User: A tryptophan at the very end of a sugar metabolism cluster protein lies in the site this nanobody is modelled to cover.

Target: MADDDEGANLLIEVTKDFGETYAEVQAWAVPPSDRYPDGIKYSMQYGTTDGKTIIRYDNFPDHPGAAPHHKHLSNGKIEDIEFSGLEALYDRFKQEVRDHGEHW

Starting nanobody: EVQLVESGGGVVQPGGSLRLSCAASGFIVSTHLMYWYRQAAGIERELIASILFSGSTYYVDSVKGRFTISRDNSENTMYLQMNSLRAEDTGLYYCAALAPRRGVIREYWGQGTLVTVSS

Structure prediction before any mutation:
Amino acid sequence: MADDDEGANLLIEVTKDFGETYAEVQAWAVPPSDRYPDGIKYSMQYGTTDGKTIIRYDNFPDHPGAAPHHKHLSNGKIEDIEFSGLEALYDRFKQEVRDHGEHW
Amino acid sequence: EVQLVESGGGVVQPGGSLRLSCAASGFIVSTHLMYWYRQAAGIERELIASILFSGSTYYVDSVKGRFTISRDNSENTMYLQMNSLRAEDTGLYYCAALAPRRGVIREYWGQGTLVTVSS
Repeated sequence: MADDDEGANLLIEVTKDFGETYAEVQAWAVPPSDRYPDGIKYSMQYGTTDGKTIIRYDNFPDHPGAAPHHKHLSNGKIEDIEFSGLEALYDRFKQEVRDHGEHW
Repeated sequence: EVQLVESGGGVVQPGGSLRLSCAASGFIVSTHLMYWYRQAAGIERELIASILFSGSTYYVDSVKGRFTISRDNSENTMYLQMNSLRAEDTGLYYCAALAPRRGVIREYWGQGTLVTVSS
């Protein structure tokens, strides 16, 4: 994340506080590369304020064998997700956070 | 500055219709993800409809078939057409948008407009 910031332009930043949990959505335009061939980097995270991840959608290439677009679950599993643009993904992420009982 | 202002709320009988407006400034409505929410007394705010910049729409089951979300670029306004209104539709209705501020997309909210469905 920090080592990818050169040439990066922040596209989306949304932070939501639910008390003991939070959501954070960040997306950047980055130079196209083998790591980010579409020129987009993003992280959409729902976690506890003490540092545990419940759900994270991201396209970070640091997980060999994982699809370019994937989600991390609280049990450590990684699942593929479909990417049809940042807007559609944001809407899907927001719905999944609401499915966990948050009022977002 | 991004601003969303709802209007069009009022008192209506069950079975009636209302059209809500969400006038936007600081961004173009047709190029952004936008939402309608409602909040009944004593309940947390709930999503009821969304519209993607592509024009694709989503509705929660309780309003599907009765409510229609749309946009008018010439007025820079999003609408919610509400038909076949029921008592349980009573509440404060908010619009929200993903819109840029200083080049960064963020989530913004209006102040709300009150709808009362009462016989």

How are mutations in the nanobody judged?

Reply: Each candidate is compared with the working design, the best so far. Structures and outcomes alike come from prediction, not from measurement. Numbering is sequential along each chain.

User: What does Tyr35→Gln in CDR1 do?

Reply: Predicted binding is greatly reduced. Tyr35 hydrogen-bonds to target Asp91 and rests against target Lys94, both on a helix. With glutamine the nanobody cannot be placed reliably, perhaps because the ring's reach and surface are missing.

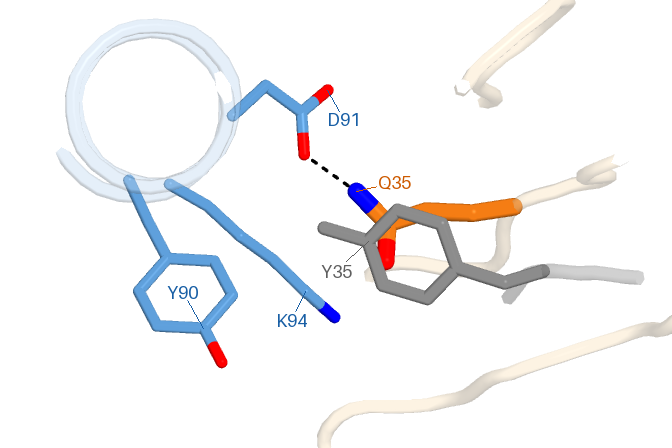
Tyr35→Gln, with the old side chain gray, the new one orange, and target Tyr90, Asp91 and Lys94 blue. These views use one predicted model apiece and draw its polar contacts as dashes; the text goes by what most predictions agree on, which may be fewer bonds.

User: And Leu33→Trp/Tyr35→Phe?

Reply: The pair is computed to be strongly unfavorable. Leu33 lies against target Glu87, Tyr90 and Asp91, where tryptophan may be too bulky, while phenylalanine lacks the hydroxyl that bonds to Asp91. No dependable complex emerges, and neither mutation can be blamed alone.

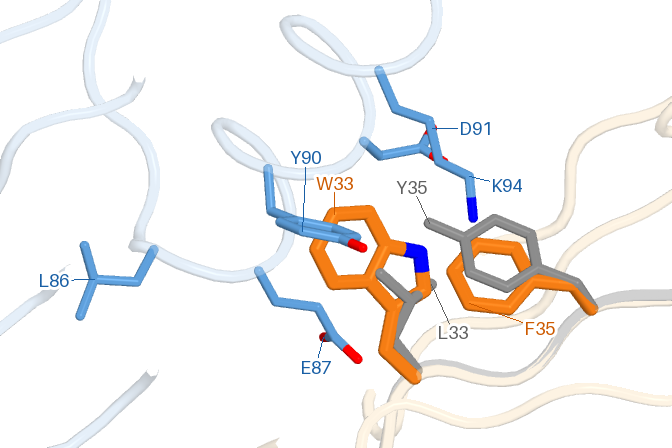
Leu33→Trp/Tyr35→Phe overlaid on the earlier pose, with target Glu87, Tyr90, Asp91 and Lys94.

User: What about Ile105→Tyr in CDR3?

Reply: Predicted binding is improved, and Tyr105 joins the working design. The backbone still hydrogen-bonds to Leu11 and Glu13 on a target strand. The side chain now touches target Leu11 as well as Ile12, so broader coverage may help.

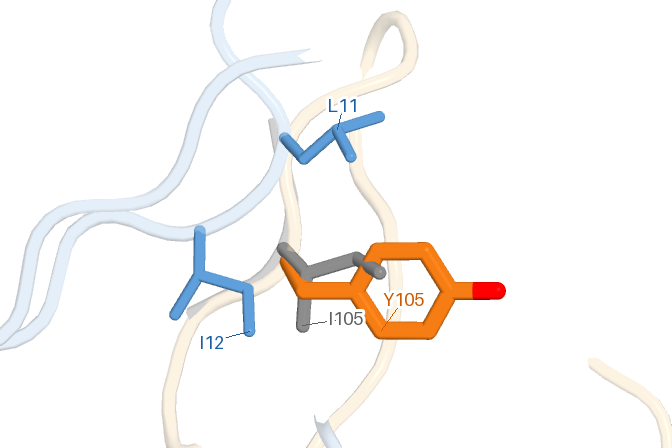
Ile105→Tyr beside target Leu11 and Ile12.

User: How does Phe53→Ser in CDR2 fare?

Reply: Predicted affinity is much higher, so Ser53 is kept. The backbone hydrogen bond to target Glu87 remains, and serine adds another where the ring merely leaned on that residue. A hydroxyl plausibly suits a carboxylate better than a nonpolar ring does.

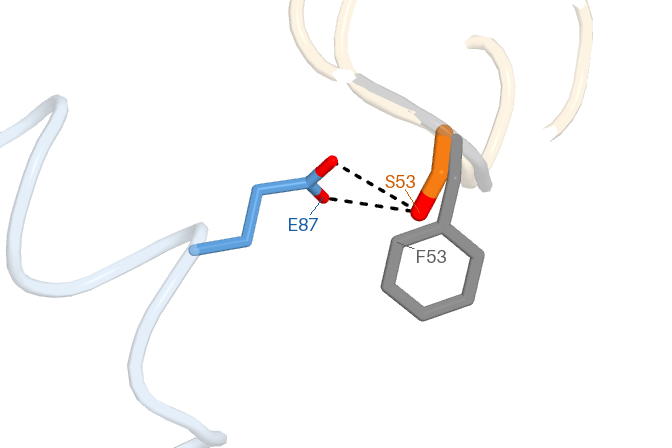
Phe53→Ser beside target Glu87.

User: What happens with Arg106→Glu in CDR3?

Reply: Predicted affinity is much lower. Arginine forms a salt bridge with target Glu13, which glutamate would probably repel. The nanobody docks differently, with Glu106 against target Pro31.

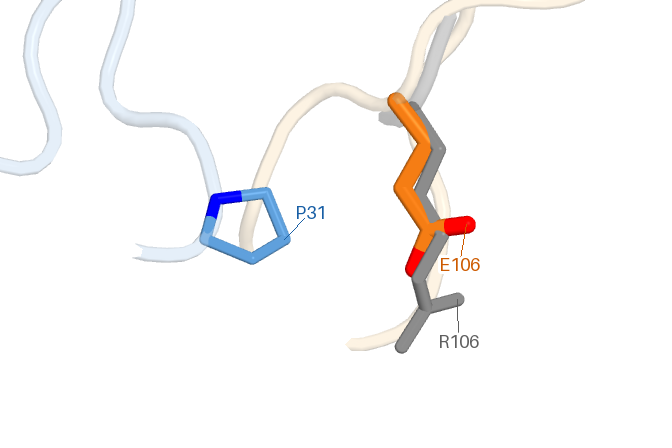
Arg106→Glu near target Pro31, with the earlier nanobody overlaid on the candidate's pose.

User: Suppose Tyr105→Ile restores the starting residue?

Reply: Predicted binding is reduced, so Tyr105 stays. Both residues keep the backbone bonds and touch target Ile12, but with isoleucine, nanobody Glu107 stops packing against target Tyr90. Tyrosine no longer packs against target Leu11 in this background, so its advantage may lie in positioning the loop.

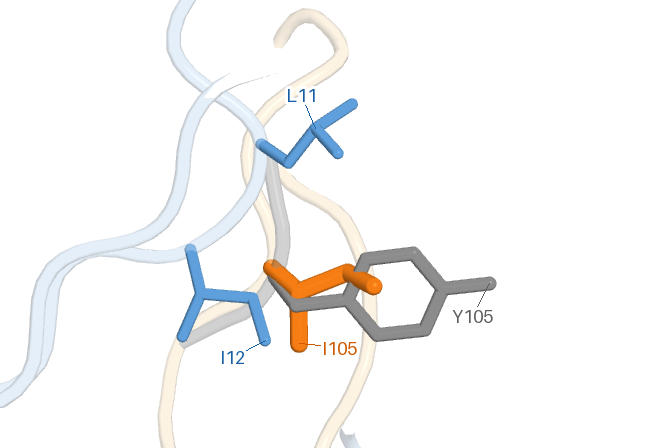
Tyr105→Ile beside target Leu11 and Ile12.

User: And Leu33→Asn?

Reply: This is computed to be unfavorable. Asparagine adds a hydrogen bond to the backbone of target Glu87 but gives up leucine's packing against Tyr90 and Asp91. Nanobody Tyr35, Leu52 and Ser53 also lose contacts, and gains elsewhere, including a salt bridge from Glu107 to target Lys16, apparently do not compensate.

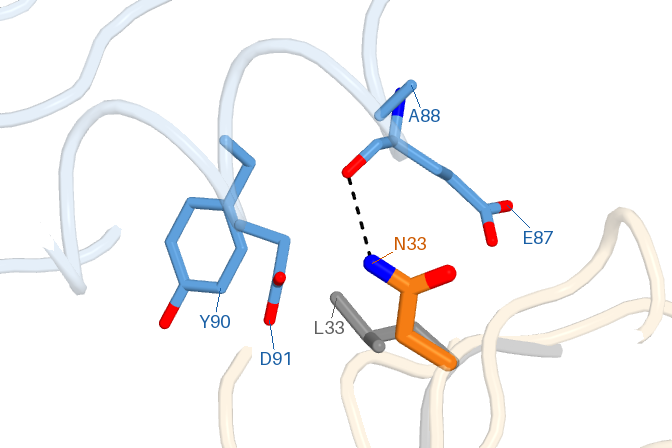
Leu33→Asn with target Glu87, Ala88, Tyr90 and Asp91.

User: What comes of Tyr105→Phe/Glu107→Asp?

Reply: Predicted binding is sharply reduced. Glu107 normally hydrogen-bonds to target Tyr90 and Trp104, the terminal tryptophan, and forms a salt bridge with target Lys94. Aspartate may be too short for that network, but the candidate's placement is uncertain and the two effects cannot be separated.

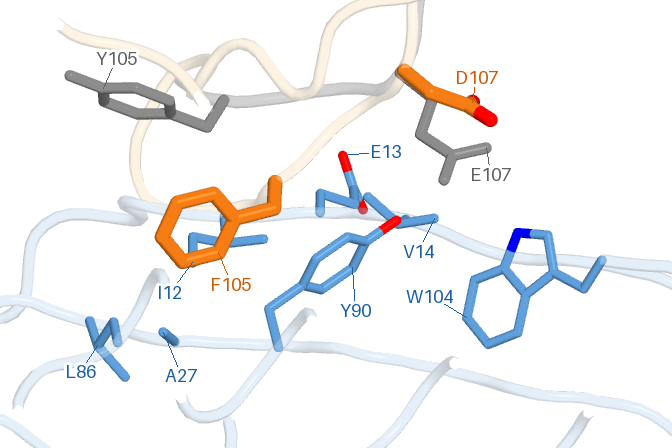
Tyr105→Phe/Glu107→Asp overlaid on the earlier pose, with target Ile12, Val14, Tyr90 and Trp104.

User: How about Arg106→Met?

Reply: Methionine is computed to be highly unfavorable. It is long but cannot pair with target Glu13, and it ends up against target Pro31 in an altered binding arrangement.

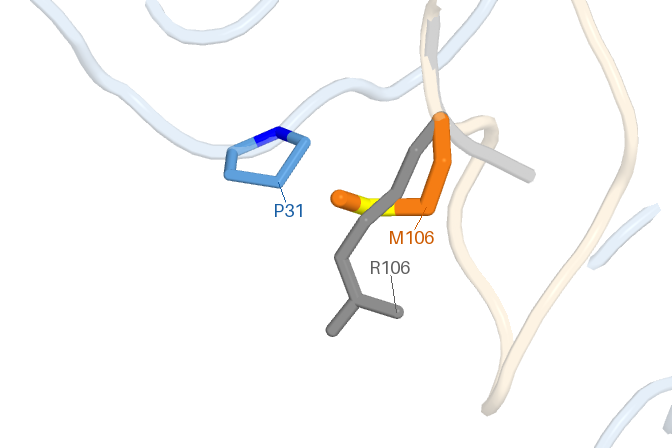
Arg106→Met near target Pro31, with the earlier nanobody overlaid on the candidate's pose.

User: What does Ile28→Thr/His32→Asn in CDR1 do?

Reply: Predicted affinity is higher, and both mutations enter the working design. Before and after, position 28 has no lasting target contact and position 32 only grazes target Glu87. Elsewhere, Leu52 loses contact with target Asp91, and Val104 with target Ile12. The contacts do not explain the gain, and neither mutation earns sole credit.

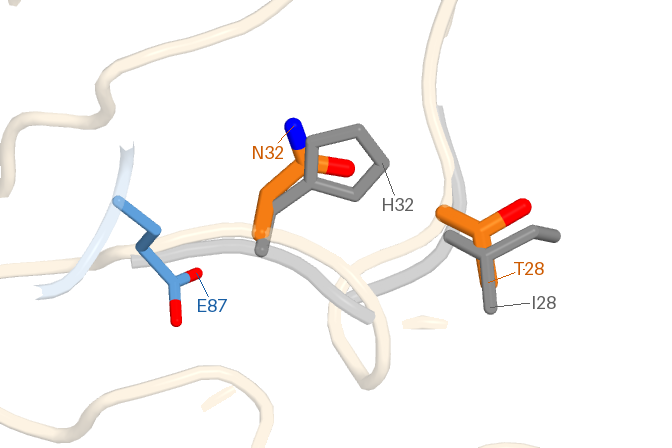
Ile28→Thr/His32→Asn with target Glu87.

User: And Leu33→Ser?

Reply: Predicted binding is greatly reduced. Serine hydrogen-bonds to target Glu87 but no longer covers Tyr90 and Asp91, and nanobody Tyr35 loses its hold on target Asp91 and Lys94. As with asparagine, an extra polar bond seems a poor trade for leucine's packing.

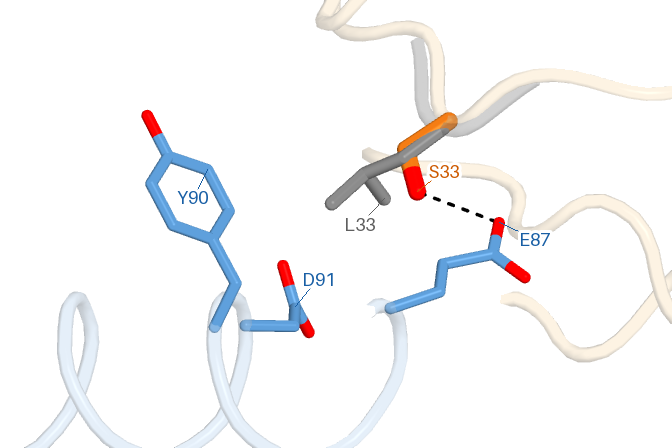
Leu33→Ser with target Glu87, Tyr90 and Asp91.

User: What about Val104→Ile in CDR3?

Reply: Predicted binding is essentially unchanged. Either side chain rests on target Leu10, so the extra carbon seems to add little. Valine stays.

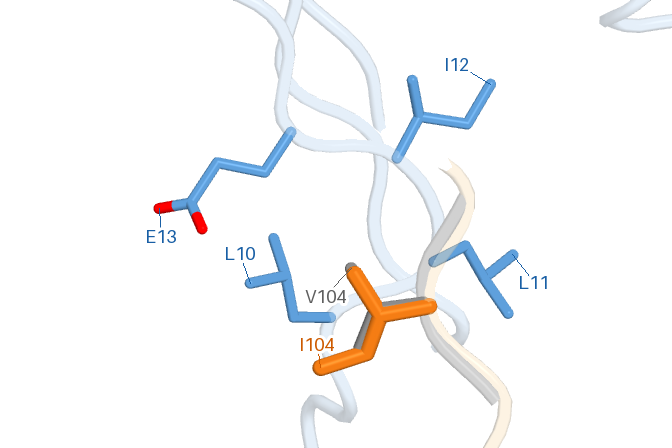
Val104→Ile beside target Leu10, Leu11, Ile12 and Glu13.

User: And next door, Gly103→Ile?

Reply: Predicted affinity is far lower. Glycine only brushes target Leu10 and Leu11, yet isoleucine leaves the complex without a reliable arrangement. The loop may need glycine's small size or backbone freedom.

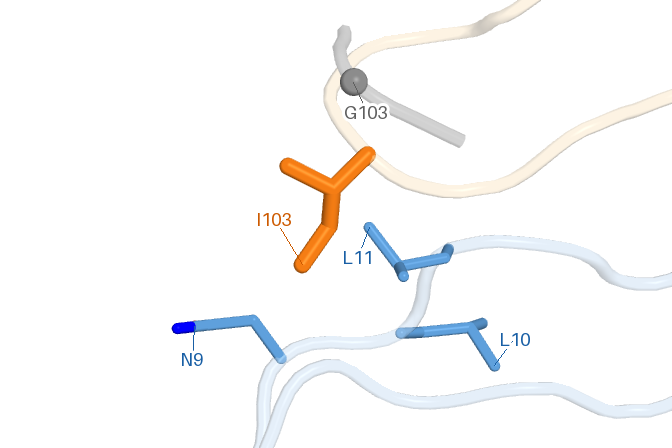
Gly103→Ile overlaid on the earlier pose, with target Asn9, Leu10 and Leu11.

User: How does Ser53→Asp fare?

Reply: It is computed to be unfavorable. Both hydrogen bonds to target Glu87 disappear, and a negative charge now sits near that glutamate, making repulsion a likely cause.

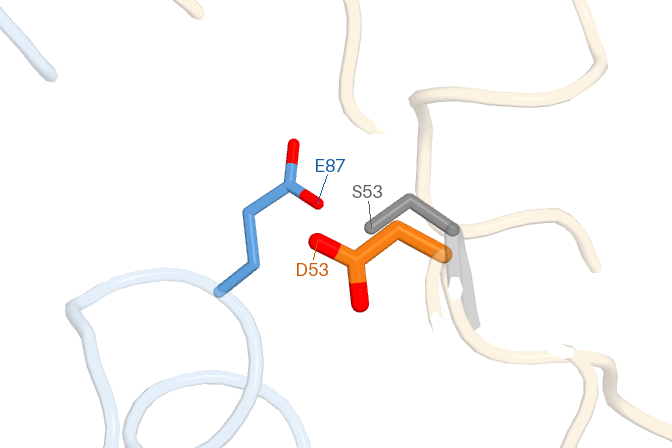
Ser53→Asp beside target Glu87.

User: What happens with Arg106→Asn?

Reply: Predicted affinity is about the same, and Arg106 stays. Asparagine replaces the salt bridge with a hydrogen bond to the backbone of target Glu13, suggesting that positive charge is dispensable if a polar link survives.

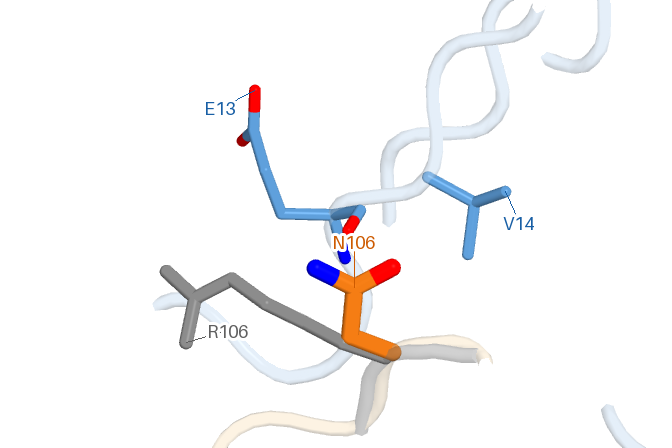
Arg106→Asn beside target Glu13 and Val14.

User: And Tyr58→Asp in CDR2?

Reply: Predicted binding holds roughly level, so tyrosine remains. It only skims target Gln95 and Arg98, and aspartate makes no persistent contact, which fits a peripheral position.

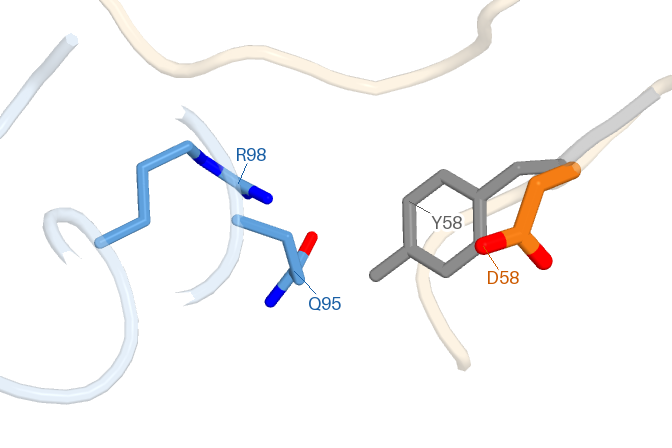
Tyr58→Asp with target Gln95 and Arg98.

User: What about Arg106→Leu?

Reply: Predicted binding is severely reduced. The link to target Glu13 is lost and the nanobody shifts, bringing leucine against target Pro31. Like glutamate and methionine, leucine lacks a side-chain hydrogen-bond donor, which may be what sets arginine and asparagine apart.

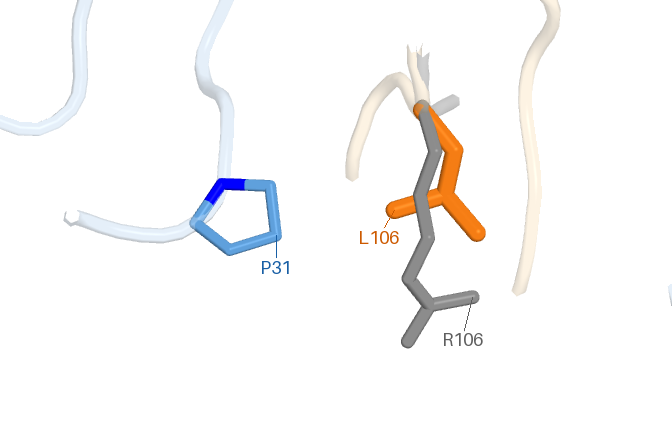
Arg106→Leu near target Pro31, with the earlier nanobody overlaid on the candidate's pose.

User: What does Ser54→Asp in CDR2 do?

Reply: It is computed to be about neutral and is not adopted. Both residues have only marginal contact with target Glu87, which may be why the charge is tolerated here but not at position 53.

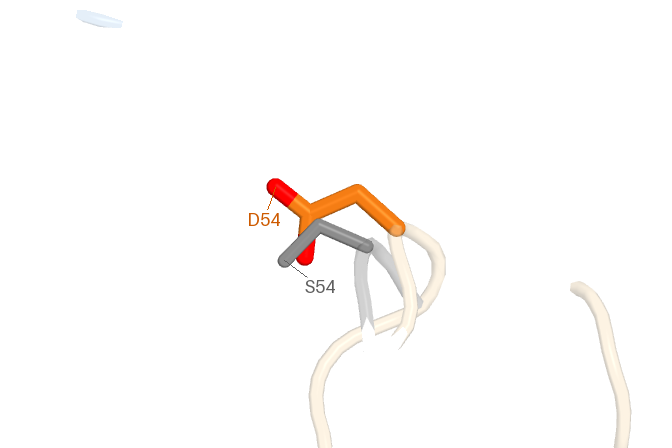
Ser54→Asp, with no target residue near enough to draw.

User: And Leu52→Lys in the same loop?

Reply: Predicted affinity is little changed, so Leu52 stays. Lysine trades packing against target Glu87 and Ala88 for a salt bridge with Asp91, while nanobody Glu107 loses packing against target Tyr90 and Trp104. The gain and losses may cancel.

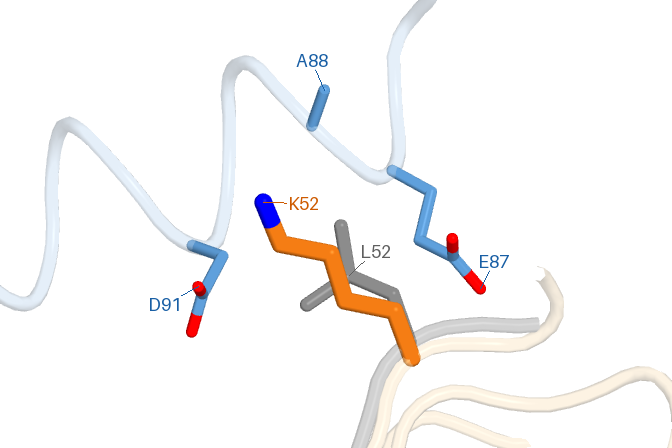
Leu52→Lys with target Glu87, Ala88 and Asp91.

User: Which design comes out best overall?

Reply: The one carrying Ile28→Thr/His32→Asn/Phe53→Ser/Ile105→Tyr. Its predicted binding is greatly improved over the start, and its interface is modelled with confidence.

Final nanobody: EVQLVESGGGVVQPGGSLRLSCAASGFTVSTNLMYWYRQAAGIERELIASILSSGSTYYVDSVKGRFTISRDNSENTMYLQMNSLRAEDTGLYYCAALAPRRGVYREYWGQGTLVTVSS

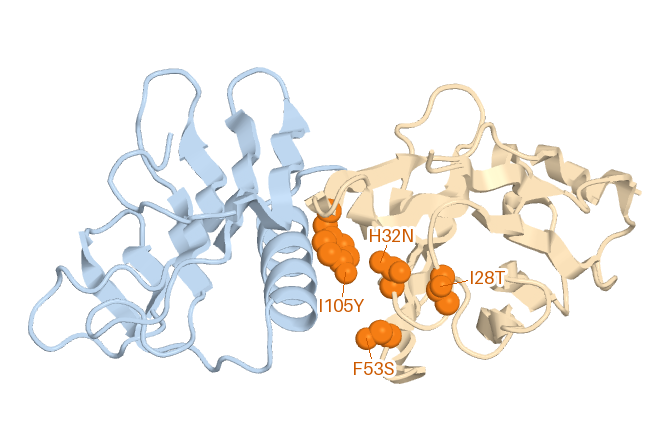
The final complex, with the target pale blue, the nanobody pale orange, and side chains that differ from the start as orange spheres.

User: What does this target want from a binder?

Reply: Along the target helix, the predictions favor a small, neutral hydrogen-bond donor at nanobody position 53, facing target Glu87. They also favor leucine at 33 to cover target Tyr90 and Asp91, and tyrosine at 35 to reach target Asp91 and Lys94.

Along the target strand, they favor backbone pairing through a tyrosine at nanobody position 105, glycine at 103, and arginine or asparagine at 106 to engage target Glu13. Nanobody Glu107 links target Tyr90, Lys94 and Trp104 and looks worth preserving, though no candidate changes it alone. Threonine at 28 and asparagine at 32 are favored as a pair, while nanobody positions 52, 54, 58 and 104 tolerate the substitutions tried.

The predictions disfavor an acid or a bulky nonpolar ring at 53, small polar residues at 33, glutamine at 35, branched bulk at 103, and acidic or hydrophobic side chains at 106.